Client: The target is a Roadblock/LAMTOR2 domain-containing protein.

Target sequence: MVAKNEFDPLIKKIGKLNKKIRFIAIIHKNGKILKSEMRDEVPSLLKTKNEEKFCQDVTARRKMREEFDKSLGKVRFVNVERENISQIVMYAKTKSLFITVEPEISITDKTKIISQIKKLTVNLK

Starting minibinder: QPYYRKAGPNEVEGSVEDGSDREYEIQVVQVFILYFEHKREKYGLSEKDEKELAALRERLKELQ

Structure prediction before any mutation:
């Protein structure tokens, strides 16, 4: 019997939002990866060690962005377009959600993903 | 790290107010529209980017 993680239902729901979602990670503000999942049929573009570093960089970038919260307000999401992948990061109170998607995904599909994740994470602290 | 490189014209940060699901999506779409309009002004848009901007404007009409 595989041990269950409290975030498994959320990750499953997010993964079903769009077939172009490749990778989902839930990361604590302290940098710890609480759960991550790569879509079964999708090869990783990075070695496992670099994926962990990539997820941990999410925490560092959040801290840098939060320095300006008083002046600019809080960042709710970040979208990064790369040549081979697209990245979406969303922030809850103590957790960050990091998602990668296929680069050919349309921007309007990304806006729907962001909005749907906001709904799914309304109670995520 | 006291300094790190900004992502160039391919990065969007969104800061939107909470509200109904519809109001939230409107703001997300508007953030992307503003991003593409700024990108056009500063750097120009590729054909793909122009199609994406047009699609965002259509989505905004649907939501309003």

Consultant: All structures and binding effects here are computed predictions, not experimental findings.

Client: Rate the binder change Leu56 to Phe: helps, hurts, or neutral?

Consultant: It hurts predicted binding badly. Leu56, in the binder's second helix, rests against target Ile107. With Phe, no reliable pose emerges, perhaps because the rigid ring fits poorly there. The starting design remains our reference, the best so far.

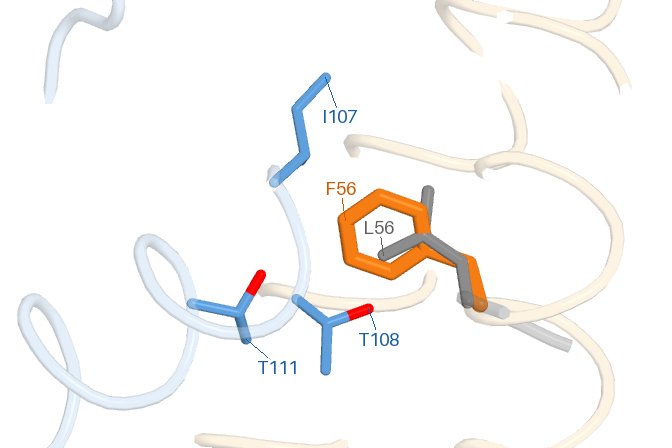
Leu56 to Phe near target Ile107, Thr108 and Thr111, with the old side chain gray, the new one orange and target residues blue. Throughout, dashed lines are the polar contacts of just the one model drawn; the text follows the consensus of the predictions, so the two can differ.

Client: Is predicted binding lower or higher after Gly14 to Trp?

Consultant: Lower. Gly14, in the binder's second strand, forms backbone hydrogen bonds with target Arg76 and Phe77. Trp leaves the pose uncertain, suggesting little room for a side chain where the strands pair.

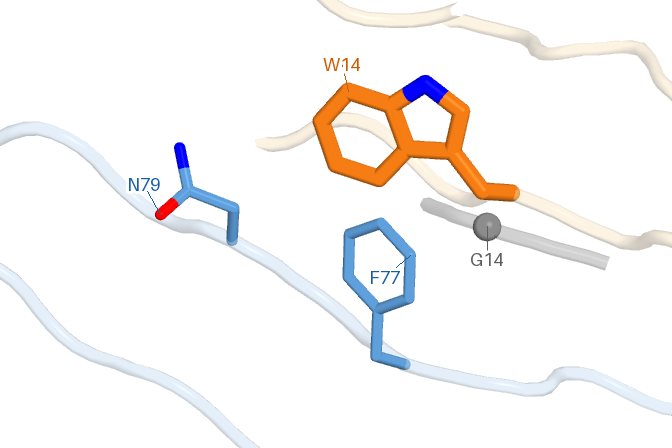
Gly14 to Trp, with target Phe77 and Asn79.

Client: Before I order Asn10 to Thr with Glu52 to Gln, does the pair hurt binding?

Consultant: No, it's predicted to be essentially neutral. The binder's loop residue 10 loses its backbone hydrogen bond and packing with target Glu81. In the second helix, Gln52 still touches target Ile107 but drops the hydrogen bond to its backbone. New bonds from the first helix to target Thr111 and Ser115 may compensate. The reference stays.

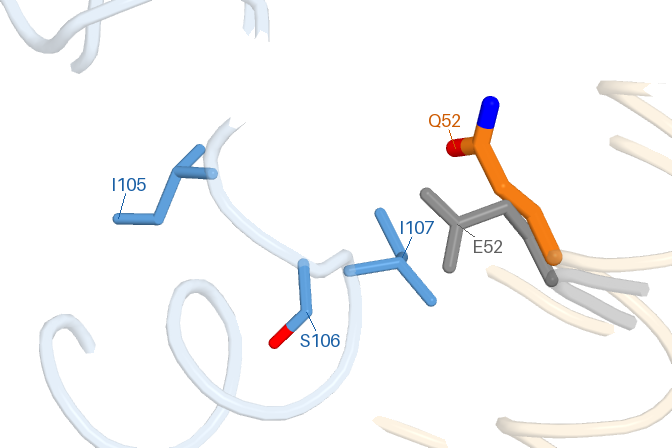
Glu52 to Gln, with target Ile105, Ser106 and Ile107.

Client: For binding, is Tyr3 to His an upgrade or a downgrade?

Consultant: A predicted upgrade, and it becomes the reference. Neither residue, in the binder's first strand, touches the target consistently, so contacts don't explain the gain.

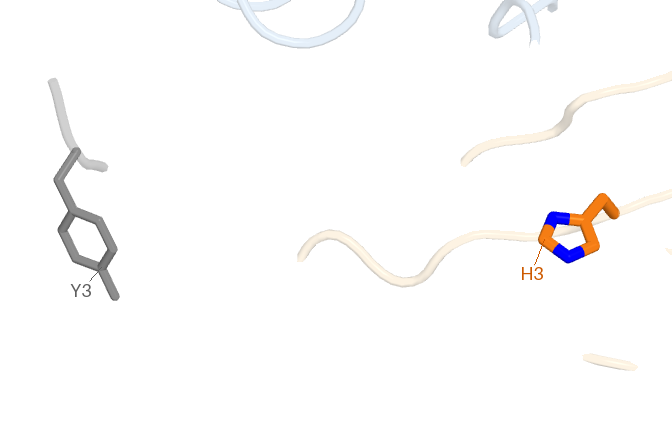
Tyr3 to His, with the old binder laid onto the new pose and no target residue near enough to draw.

Client: How would you rate Asp21 to Ser?

Consultant: It hurts, in the model. Asp21, in the binder's first helix, forms a salt bridge with target Lys119. Ser hydrogen-bonds to target Ser115 instead, which apparently cannot replace the charge pairing.

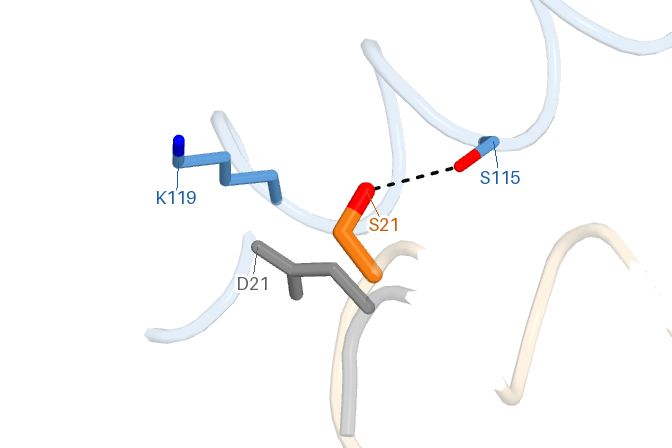
Asp21 to Ser, with target Ser115 and Lys119.

Client: Is binding lower or higher after Asn10 to Ser?

Consultant: Much lower, as computed. The binder's loop loses its hold on target Glu81. Yet the step with Thr10 and Gln52 lost that too and held level, so this contact alone can't explain the drop.

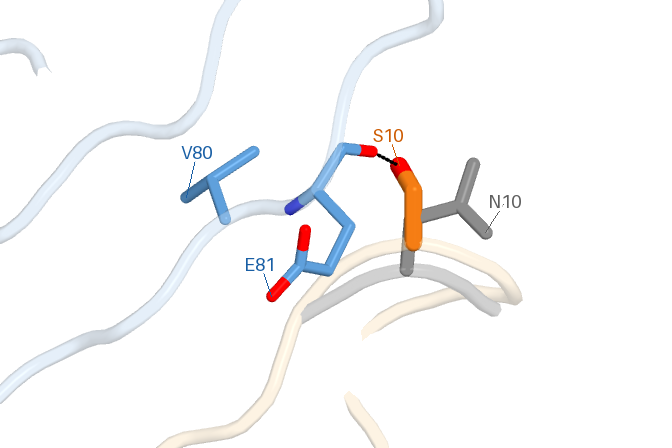
Asn10 to Ser, with target Val80 and Glu81.

Client: Before Gly14 to Asp goes on the order sheet, does it hurt?

Consultant: Yes, predicted binding suffers severely. The backbone bonds to target Arg76 and Phe77 disappear and the pose shifts, also separating the binder from target Glu81 and Arg65. Even a modest side chain seems to disrupt the strand pairing.

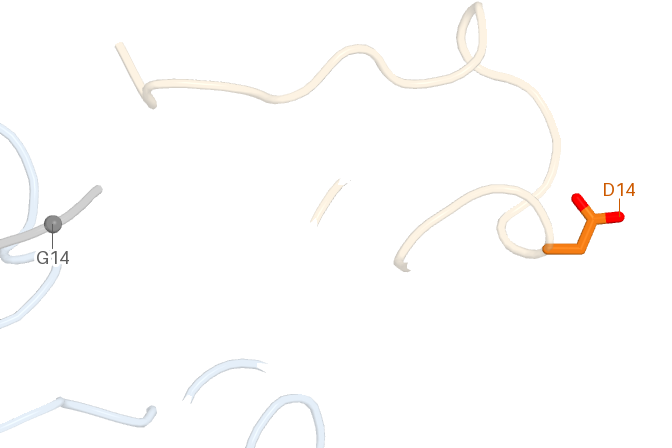
Gly14 to Asp, with the old binder laid onto the new pose and no target residue near enough to draw.

Client: Is Gly14 to Glu with Lys48 to Met an upgrade or a downgrade?

Consultant: A large predicted downgrade, with no dependable pose. Lys48, in the binder's second helix, only grazes target Pro103 in the reference. The other Gly14 results make Glu the likelier cause, though this step doesn't separate the two.

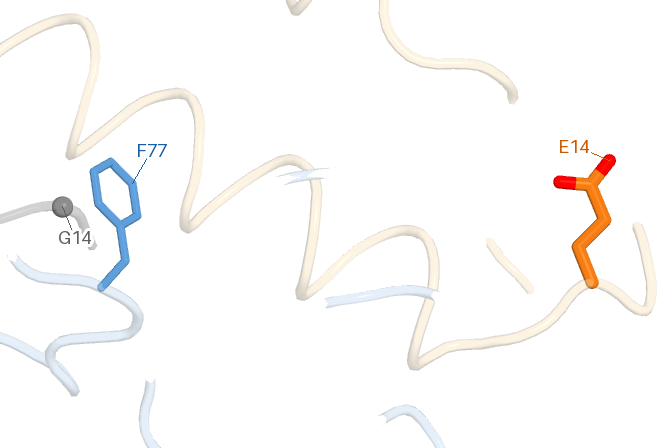
Gly14 to Glu beside target Phe77, with the variant laid onto the earlier design's pose.

Client: Rate Arg5 to Val together with Glu11 to Val.

Consultant: The pair helps predicted binding, and both enter the reference. In the binder's first strand, Arg5 lies against target Leu72, while Val5 just brushes Leu72 and Val75. In the second, Val11 keeps the contact with target Val80 but gives up Val78 and a salt bridge to Arg65. Valine favors strands and suits nonpolar neighbors, which may help, but neither change can be credited alone.

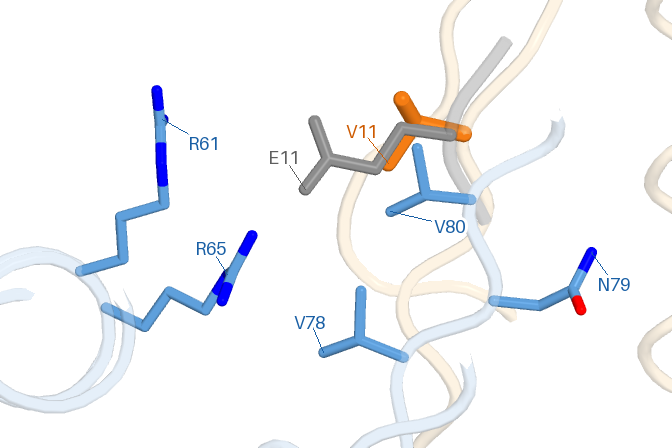
Glu11 to Val, with target Arg61, Arg65, Val78, Asn79 and Val80.

Client: Is binding lower or higher with Glu52 to Asp?

Consultant: Higher in the prediction, so Asp52 is carried forward. The shorter acid still touches target Ile107 but loses the bond to its backbone and the contact with Ser106. Binder Arg59 moves from target Lys112 to Thr108, though it stays near the lysine, and binder Asp21 gains a backbone bond to target Ser115. The benefit may be indirect.

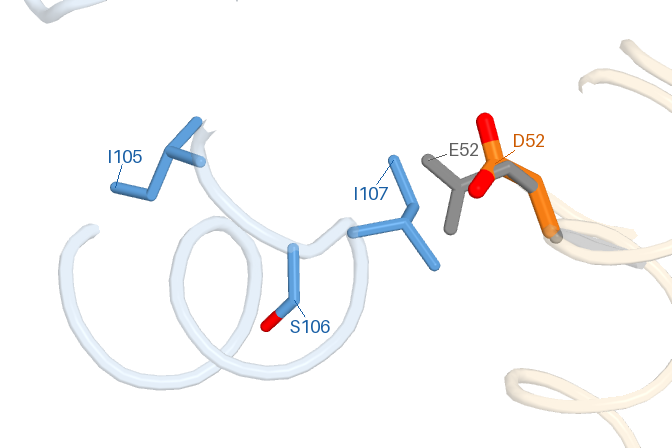
Glu52 to Asp, with target Ile105, Ser106 and Ile107.

Client: Before I order Val16 to Asp, does it hurt binding?

Consultant: Yes, greatly, according to the model. Val16, in the loop after the binder's second strand, leans on target Arg76. An acid might seem a natural partner, but Asp makes no lasting contact. The pose shifts and binder Asn10 lets go of target Glu81. Nonpolar packing against the arginine probably matters more here than charge.

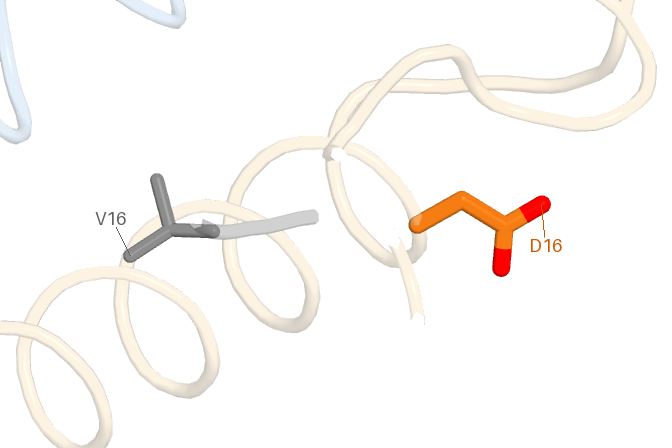
Val16 to Asp, with the old binder laid onto the new pose and no target residue near enough to draw.

Client: Is Ser15 to Gln an upgrade or a downgrade?

Consultant: Neither; it's a predicted sideways move. Ser15, in the binder's second strand, hydrogen-bonds to the backbone of target Lys74. The longer Gln bonds to the backbone of target Leu72 and lies along Gly73 and Lys74. Binder Val5, which in the current reference packs against target Leu72 and Val75, loses both, so gains and losses may cancel. Ser15 stays.

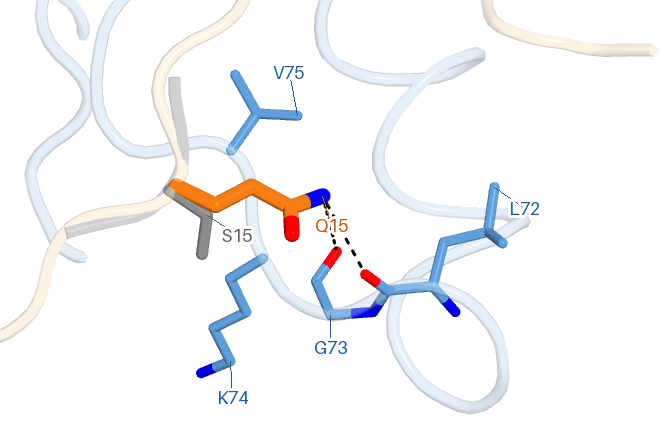
Ser15 to Gln, with target Leu72, Gly73, Lys74 and Val75.

Client: Rate His3 to Gln: helps, hurts, or neutral?

Consultant: It hurts predicted binding. Both residues merely skim target Leu72, but with Gln, binder Val5 loses target Leu72 and Val75, and binder Phe36 loses target Ile107. Position 3 may influence how other residues sit.

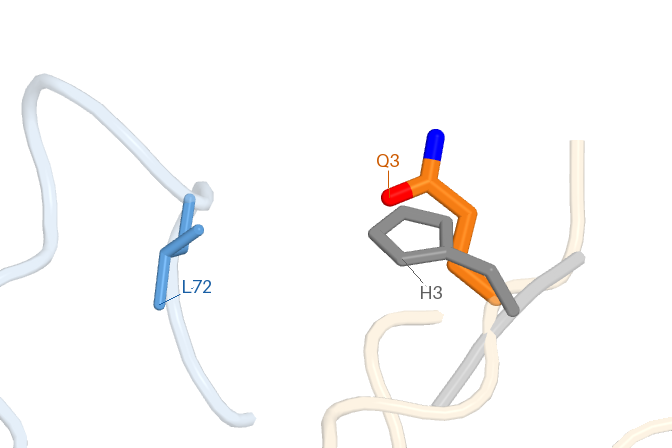
His3 to Gln, with target Leu72.

Client: Is binding lower or higher after Glu13 to Ala?

Consultant: Far lower, as modelled. From the binder's second strand, Glu13 forms a salt bridge with target Arg65 and packs against Val75 and Val78. Ala keeps none of this, and binder Val5 and Val16 lose contacts too. Both charge and length probably count.

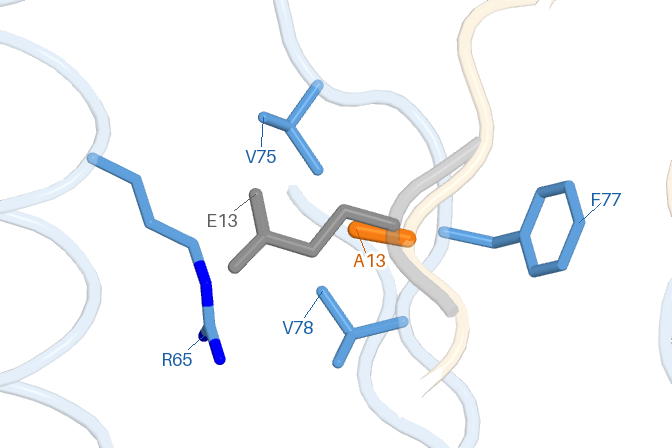
Glu13 to Ala, with target Arg65, Val75, Phe77 and Val78.

Client: Before I put Leu56 to Pro on the order sheet, does it hurt?

Consultant: Yes, predicted binding falls sharply. Pro still touches target Ile107, but it lacks a backbone NH and likely distorts the binder's second helix. Contacts rearrange: binder Lys39 gains a salt bridge to target Glu81, while binder Asp18 loses one to target Lys118.

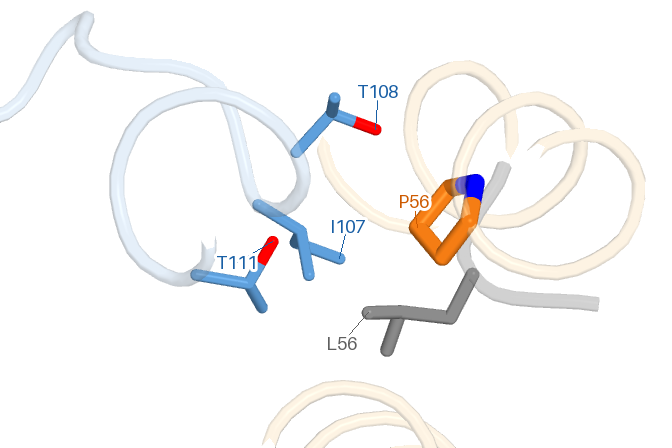
Leu56 to Pro, with target Ile107, Thr108 and Thr111.

Client: Is Val5 to Met with Val28 to Leu an upgrade or a downgrade?

Consultant: A steep predicted downgrade. Met5 loses Val5's packing on target Leu72 and Val75. Leu28, in the binder's first helix, touches the same target residues as Val28: Phe77, Thr111 and Ile114. Lost strand packing or crowding under the helix could be responsible; this step can't tell them apart.

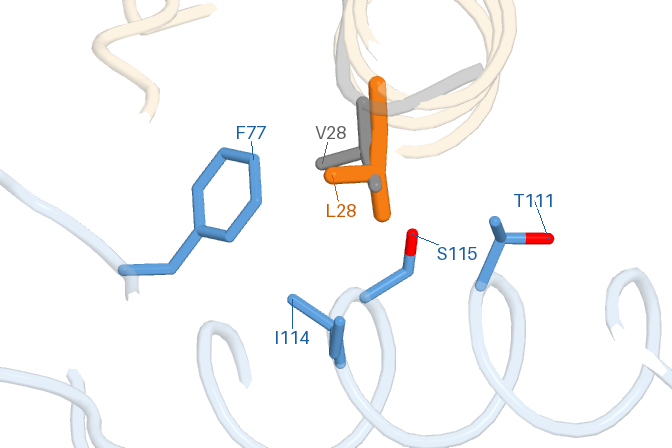
Val28 to Leu, with target Phe77, Thr111, Ile114 and Ser115.

Client: Which design is best overall?

Consultant: The one carrying Tyr3 to His, Arg5 to Val, Glu11 to Val and Glu52 to Asp. It is predicted to bind far better than the start, with a confidently modelled interface.

Final sequence: QPHYVKAGPNVVEGSVEDGSDREYEIQVVQVFILYFEHKREKYGLSEKDEKDLAALRERLKELQ

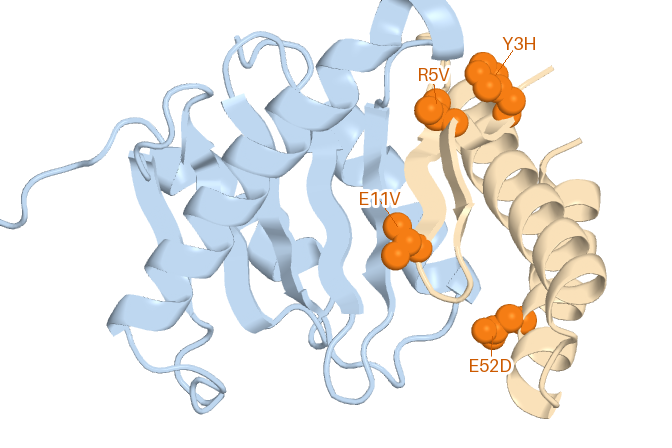
The whole final complex, with the target pale blue, the binder pale orange and side chains that differ from the start as orange spheres.

Client: So what does this target want from a binder?

Consultant: The predictions favor a strand pairing with target Arg76 to Glu81. On the binder, that means Gly at 14, a long acid at 13 for target Arg65, and Val at 16 against target Arg76. His3 and Asn10 are favored for less clear reasons, and Val5 and Val11 as a pair. Position 15 accepts Ser or Gln.

Alongside, the binder's first helix lays Tyr24, Val28, Val31 and Phe32 over the patch around target Phe77, Thr111 and Ile114, although none is tested alone. Its acid at 21 pairs with target Lys119. In the second helix, Leu56 and the short Asp52 suit target Ile107.

The predictions argue against adding a side chain at binder position 14, removing the acids at 13 or 21, putting Asp at 16, placing Phe or Pro at 56, and combining Met5 with Leu28.